# Mutating a minibinder against a Methylophilaceae response regulatory domain

The target was a response regulatory domain-containing protein from Methylophilaceae.

Target sequence: MERERIHVMLVEDSALIREALREALDGSSVASFDGFAAGSAEAIALLRSRRFDMVVVDIELAHGTGFDVLQDINKPDFPYPPPITMVLTNHAYVIYRHRAQALGVKYFFDKSMHFDEAIEAIEKEANTLLDGNNR

Starting binder: MSRRRRREKTREILPRLEPLLDALLAQLGALADSGSINREEFESLARQAIFVFSIIIRLARRHGDHRREEEARREWDRLVDFFRRLAERR

The predicted pose of the binder on its target:
């Protein structure tokens, strides 16, 4: 069984943007978006049904919030090792940043200003995880 | 055949982003023409447009569409520069 990419969950309510972000990361040899949800309830269900290495979540969703997802990952009954969490949002308020940090978020990025950095951070974490697993 | 299919699938996403971008830019233009004092609405739309440009740049580069990539980078730079100046005046 050959391992080629880490598995990243994307929580984003726009179908067009989800498709576009999937395509944007598909150029990577080390990571792929292969789990998708439009709202917090769907995201929580998927995260509890299979393991992901990373989760990328927007805070403002049409149904629920990204904070609901982050809180659920932190619950004692979460069935997997917690994924690395990243916020990618147009609502990069200081209050949201502090709240996300309190929930263990490793990366907090503004969609408009830090999109390339978000992709680079995913690839960096992927390289770290894949190198550690090859041992 | 499968090579042509892959190119058509990839280009399907990129052209679908253009109407979204056009709508965002039209709204920004309308706000600018109105002399709006609602800076928060303008900033929100500008952030969305900048994000869509960022995606277009990355996808155009992947497709080898260097003309579209360069055009999008120029527009991205313009909006980001304007957004930074607006934030700094606070």
């Amino acid at each position: 069984m050959e391992r080629e990419r880490i598995h990243v969950m994307l929580v984003e309510d726009s179908a067009l943007i989800r498709e576009a972000l999937r395509e944007a990361l598909d150029g990577s040899s080390v990571a792929s978006f292969d789990g998708f949800a439009a709202g917090s309830a769907e995201a929580i269900a998927l995260l509890r049904s299979r393991r992901f290495d990373m989760v990328v979540v927007d805070i403002e969703l049409a149904h629920g919030t990204g904070f609901d997802v982050l809180q659920d990952i932190n619950k004692p009954d979460f069935p997997y090792p917690p994924p690395i969490t990243m916020v990618l949002t147009n609502h990069a308020y200081v209050i949201y940043r502090h709240r996300a940090q309190a929930l263990g978020v490793k990366y907090f990025f503004d969609k408009s200003m830090h999109f390339d950095e978000a992709i680079e951070a995913i690839e960096k974490e992927a390289n770290t995880l894949l190198d550690g697993n090859n041992r | 055949m499968s090579r042509r299919r892959r190119r058509e699938k990839t280009r399907e996403i990129l052209p679908r982003l253009e109407p979204l971008l056009d709508a965002l830019l039209a709204q920004l233009g309308a706000l600018a023409d109105s002399g709006s004092i609602n800076r928060e609405e303008f900033e929100s739309l500008a952030r969305q447009a900048i994000f869509v440009f960022s995606i277009i740049i990355r996808l155009a580069r992947r497709h080898g569409d260097h003309r579209r990539e360069e055009e999008a980078r120029r527009e991205w730079d313009r909006l980001v520069d304007f957004f930074r100046r607006l934030a700094e005046r606070r």

All structures and binding effects here were computed rather than measured, and could be mistaken.

## Round 1: R16I

Predicted binding deteriorated sharply after R16I. In the binder's first helix, R16 had rested against target L16 and formed a salt bridge with target E19. Isoleucine only grazed L16 and could not pair with the acid, which probably explained the drop. The starting design remained the current lead.

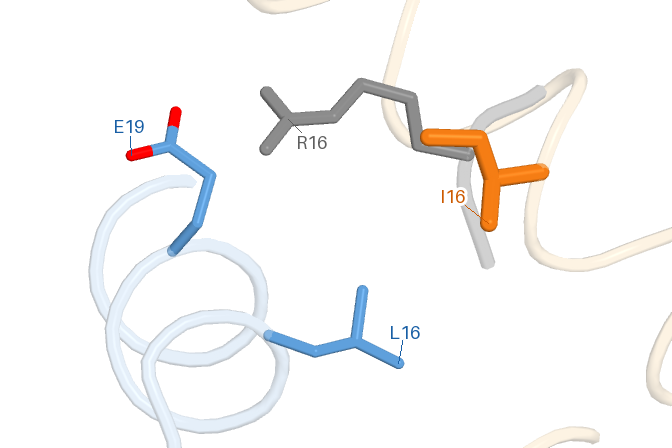
R16I beside target L16 and E19, with the old side chain gray, the new one orange and target residues blue. The close-ups each come from a single predicted structure, whose polar contacts are dashed; the text follows the consensus of the predictions, so the two can differ.

## Round 2: I50M

With I50M, the binder was predicted to hold the target more firmly. Isoleucine, in the second helix, had touched target S112; the longer, flexible methionine also reached target M113. Binder W76 gained contact with M113 too, and binder R61 paired with target D116. Fuller packing around this target loop was a plausible cause, and the mutant became the current lead.

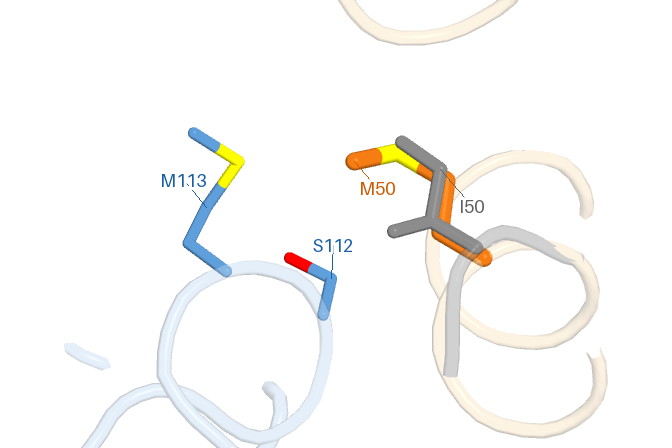
I50M with target S112 and M113.

## Round 3: H66R

Adopting H66R would have left the current lead about matched in predicted binding. Neither side chain at this third-helix position made steady contact with the target, so the added charge apparently had nothing to act on. The mutation was not kept.

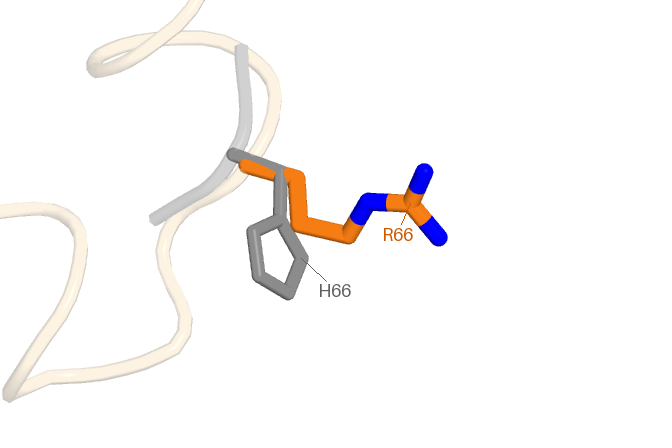
H66R, with no target residue near enough to draw.

## Round 4: K9E

Predicted binding remained comparable after K9E. The binder's loop lysine had only brushed target E23, whereas glutamate formed a salt bridge with target R22. Exposed ion pairs often gain little because water competes for both partners, which may have applied here. The current lead stood.

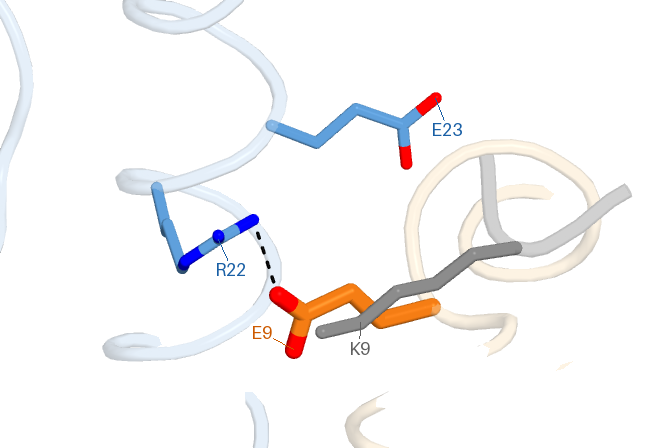
K9E with target R22 and E23.

## Round 5: W76I

With W76I, the modelled binder held the target less firmly, and the mutation was dropped. From the third helix, tryptophan had lain against target M113 and hydrogen-bonded to the backbone of target S112. Isoleucine, shorter and lacking the ring NH, kept neither contact, suggesting that both reach and a donor were useful here.

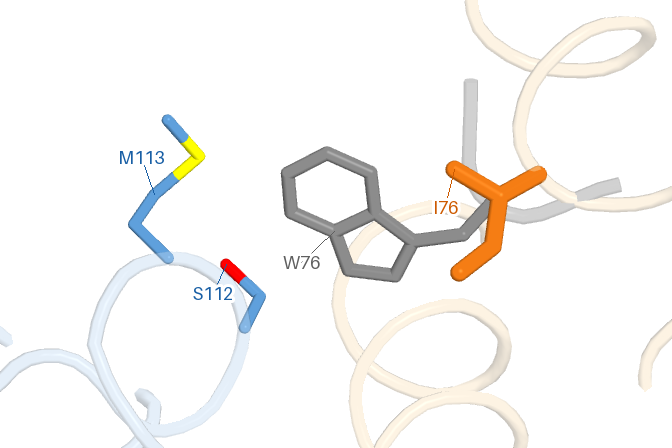
W76I with target S112 and M113.

## Round 6: R58E

Had R58E gone ahead, the current lead would have been by far the better predicted binder. In the second helix, R58 had laid its long chain against target F115 and I119 while pairing with target D116 and E123. Glutamate touched target A24 instead and put negative charge near D116. Repulsion and lost packing probably both contributed.

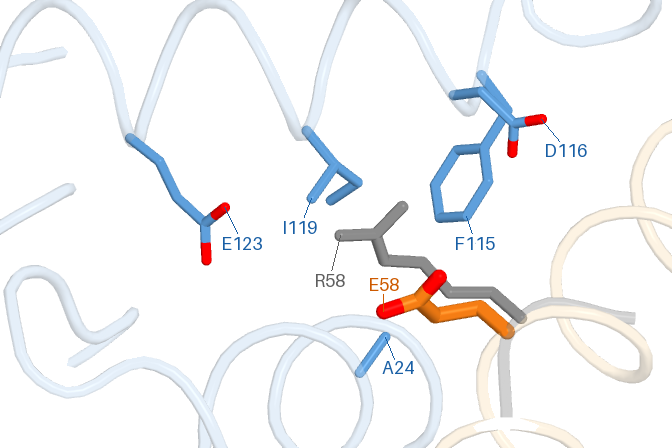
R58E with target A24, F115, D116, I119 and E123.

## Round 7: S54T

Predicted binding deteriorated greatly after S54T, which was discarded. Both side chains touched target F115 from the second helix, but with threonine, binder I55 lost target L21 and binder R62 lost target G27. The extra methyl group may have wedged a tight interface apart.

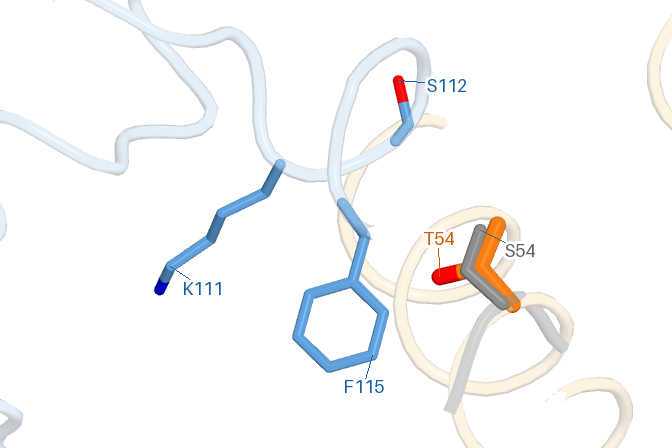
S54T with target K111, S112 and F115.

## Round 8: L59M

With L59M, the binder was expected to hold the target less firmly, so leucine stayed. Both residues lay against target E23 and A24 from the second helix, and the contacts did not explain the difference.

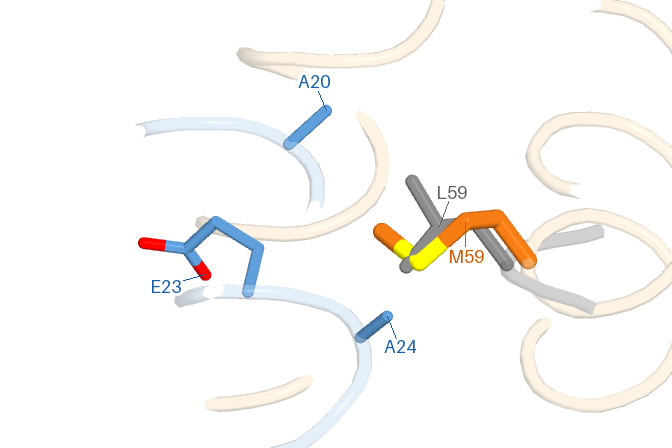
L59M with target A20, E23 and A24.

## Round 9: I13L

Accepting I13L would have given a much weaker predicted binder than the current lead. Isoleucine, in the first helix, had sat against target E19 and A20; leucine kept E19 but traded A20 for E23. Leucine branches farther from the backbone, and that shape may have fitted poorly over the small alanine.

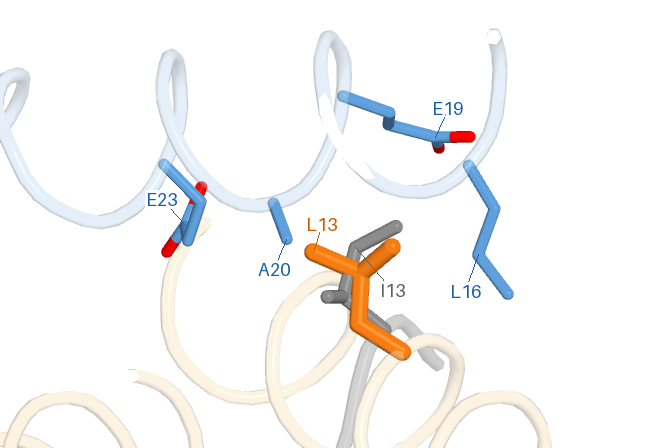
I13L with target L16, E19, A20 and E23.

## Round 10: I55E

Predicted binding deteriorated severely after I55E, and the mutation was rejected. From the second helix, I55 had nestled among target A20, L21 and F115. The mutant could not be placed reliably on the target, so its contacts were unknown, but burying a carboxylate in such a nonpolar patch would likely be costly.

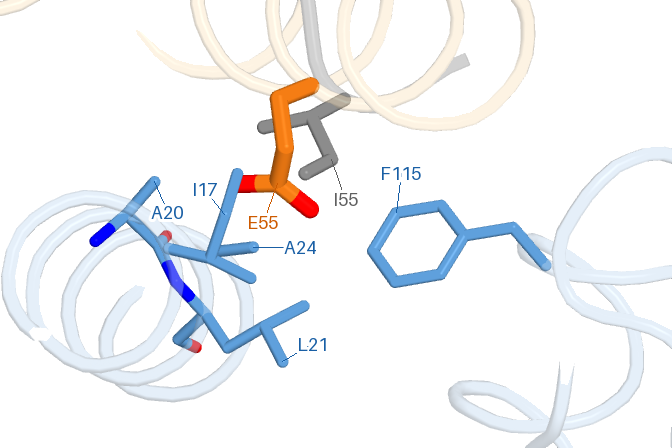
I55E laid onto the earlier design's pose, with target I17, A20, L21, A24 and F115.

## Round 11: R16Y

With R16Y, the binder's predicted hold on the target weakened, and arginine stayed. Like isoleucine in round 1, tyrosine only skimmed target L16 and gave up the salt bridge with target E19. Together, the results suggested that this position needed a long, positively charged side chain.

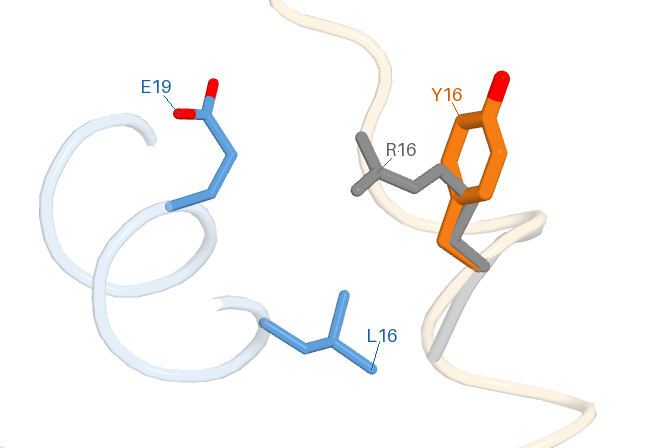
R16Y with target L16 and E19.

## Round 12: R6D

Taking up R6D would have produced roughly the current lead's equal in predicted binding. This loop position near the binder's N-terminus had no lasting target contact with either residue, which probably explained why reversing its charge mattered so little. It was not carried forward.

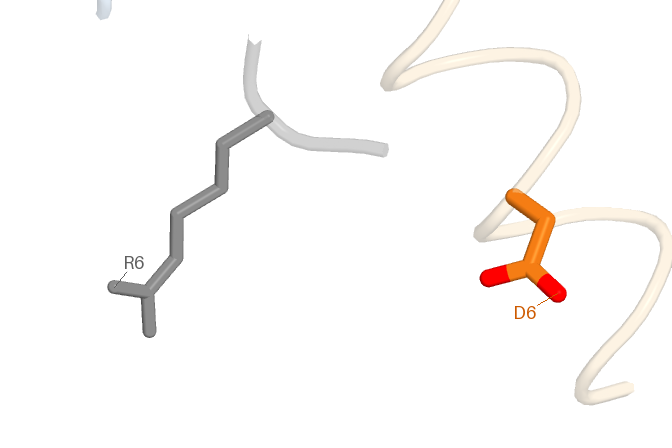
R6D, with the old binder laid onto the new pose and no target residue near enough to draw.

## Round 13: I13W

Predicted binding fell steeply after I13W, leaving the current lead in place. Tryptophan gave up isoleucine's contacts with target E19 and A20 and merely grazed E23, while binder L17 lost target L16. The bulky ring seemed not to fit, reinforcing the impression from leucine that this site preferred a compact shape.

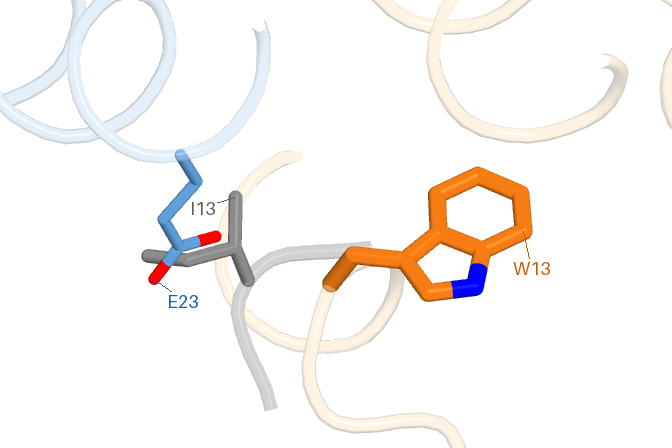
I13W with target E23, the old binder laid onto the new pose.

## Round 14: F51I

With F51I, the binder was predicted to hold the target far less firmly, so phenylalanine stayed. Its ring had extended from the second helix to target I17, L21, K111 and F115. No dependable binding arrangement emerged for the mutant. Isoleucine is also hydrophobic, but presumably could not fill the space occupied by a broad aromatic ring.

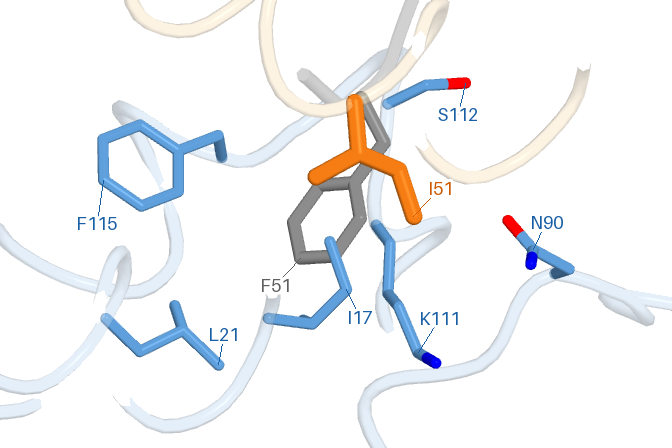
F51I with target I17, L21, N90, K111, S112 and F115.

## Round 15: R47N

Had R47N been adopted, the current lead would have been the better predicted binder. Arginine, in the second helix, had touched target S112 and formed a salt bridge with target D110. The shorter, neutral asparagine kept only S112, and binder W76 lost its hydrogen bond to that residue's backbone. Arginine probably helped secure this side of the interface.

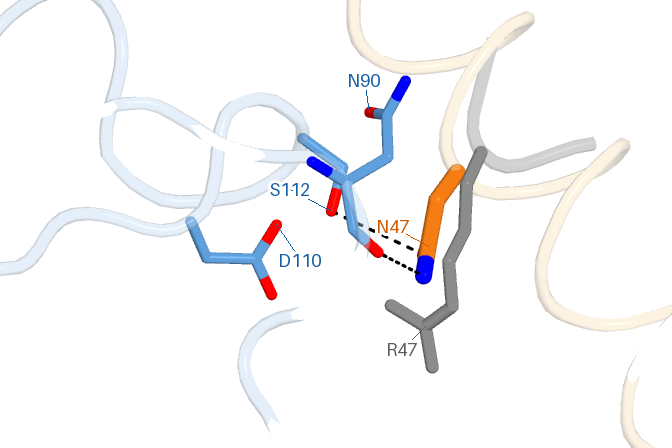
R47N with target N90, D110 and S112.

## Round 16: K9Y

Predicted binding deteriorated after K9Y, which was set aside. Lysine's faint contact with target E23 vanished, tyrosine found no steady partner, and binder I13 lost target E19. Since glutamate had been tolerated here, disturbance of the neighboring helix by the ring seemed likelier than a need for positive charge.

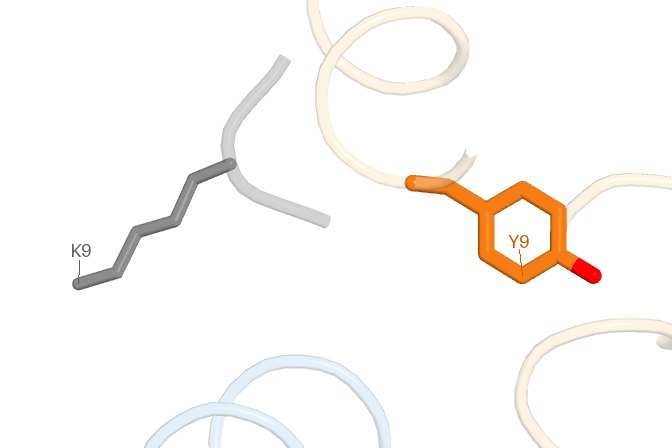
K9Y, with the old binder laid onto the new pose and no target residue near enough to draw.

## Round 17: R61M

With R61M, the modelled binder held the target about as firmly, and the current lead was retained. Methionine removed this second-helix position's salt bridge with target D116 and made no steady contact, while binder R58 gained a hydrogen bond to the backbone of target A24. The bridge looked dispensable, perhaps because R58 also paired with D116.

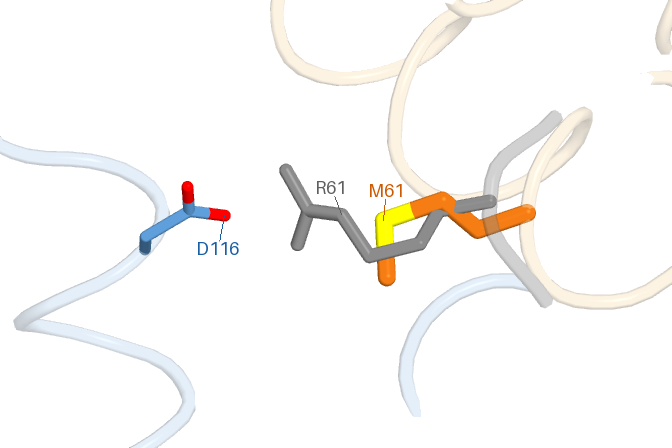
R61M with target D116.

## Round 18: L59Y

Going ahead with L59Y would have given a far poorer predicted binder than the current lead. Leucine had fitted against target E23 and A24, but the tyrosine mutant's placement was too uncertain to read contacts from. With methionine also unfavorable, the site appeared to prefer leucine's shorter, branched shape.

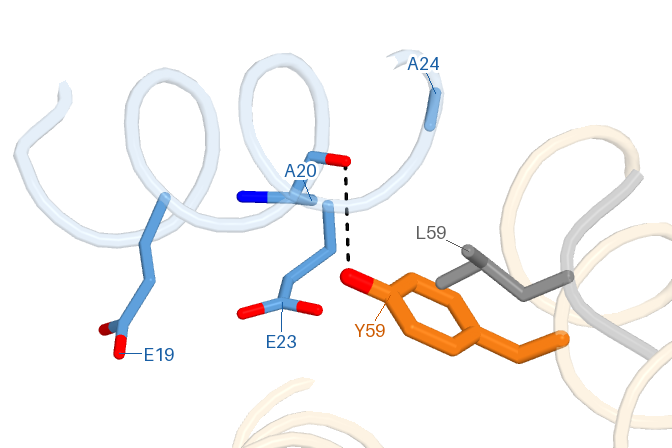
L59Y with target E19, A20, E23 and A24.

## Round 19: I13T

Predicted binding improved after I13T, and the mutant became the current lead. Threonine kept isoleucine's contacts with target E19 and A20, added L16, and hydrogen-bonded to E23, including through a backbone interaction. Unlike leucine or tryptophan, it branches next to the backbone as isoleucine does, so it probably preserved the fit while supplying a hydroxyl. The gain came even though binder I55 lost target A20 and binder R58 lost its salt bridge with target E123.

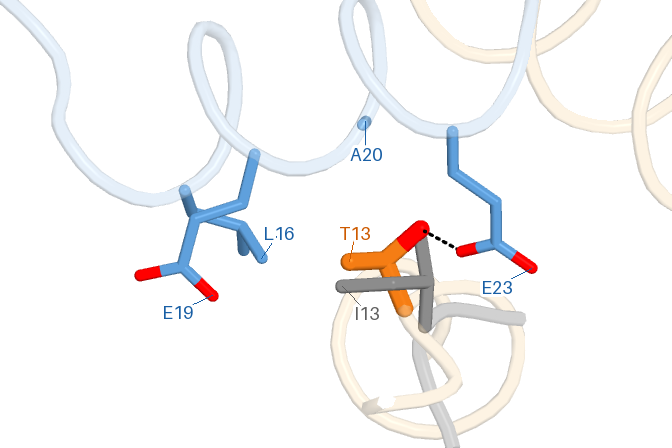
I13T with target L16, E19, A20 and E23.

## What the predictions favored

The best design carried I50M and I13T. It had a confidently modelled interface and was predicted to bind better than the starting design.

Final binder: MSRRRRREKTRETLPRLEPLLDALLAQLGALADSGSINREEFESLARQAMFVFSIIIRLARRHGDHRREEEARREWDRLVDFFRRLAERR

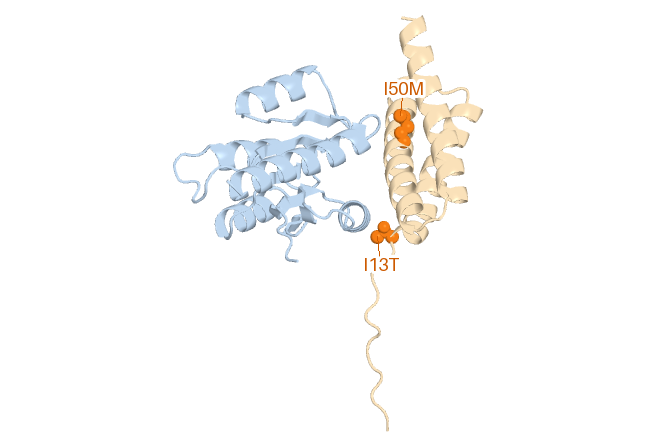
The final complex, with the target pale blue, the binder pale orange and the mutated side chains as orange spheres.

At the center, the predictions favored close nonpolar packing on target I17, L21 and F115, supplied by an aromatic ring at binder position 51 and a hydrophobic residue at 55, with a small serine alongside at 54. Leucine at 59 suited target E23 and A24. The target's S112 and M113 loop was best served by binder M50, with its reach, and W76, with its ring and hydrogen-bond donor.

Around this core, they favored binder arginines at 16, 47 and 58, facing target E19, D110 and D116 respectively, and a compact threonine at 13 that could hydrogen-bond to target E23. Binder positions 6, 61 and 66 tolerated the substitutions tried, and position 9 accepted either charge but not tyrosine.

The changes to avoid, by these predictions, were acids at binder positions 55 or 58, extra bulk at 13, 54 or 59, leucine at 13, smaller replacements for F51 or W76, and neutral replacements for R16 or R47.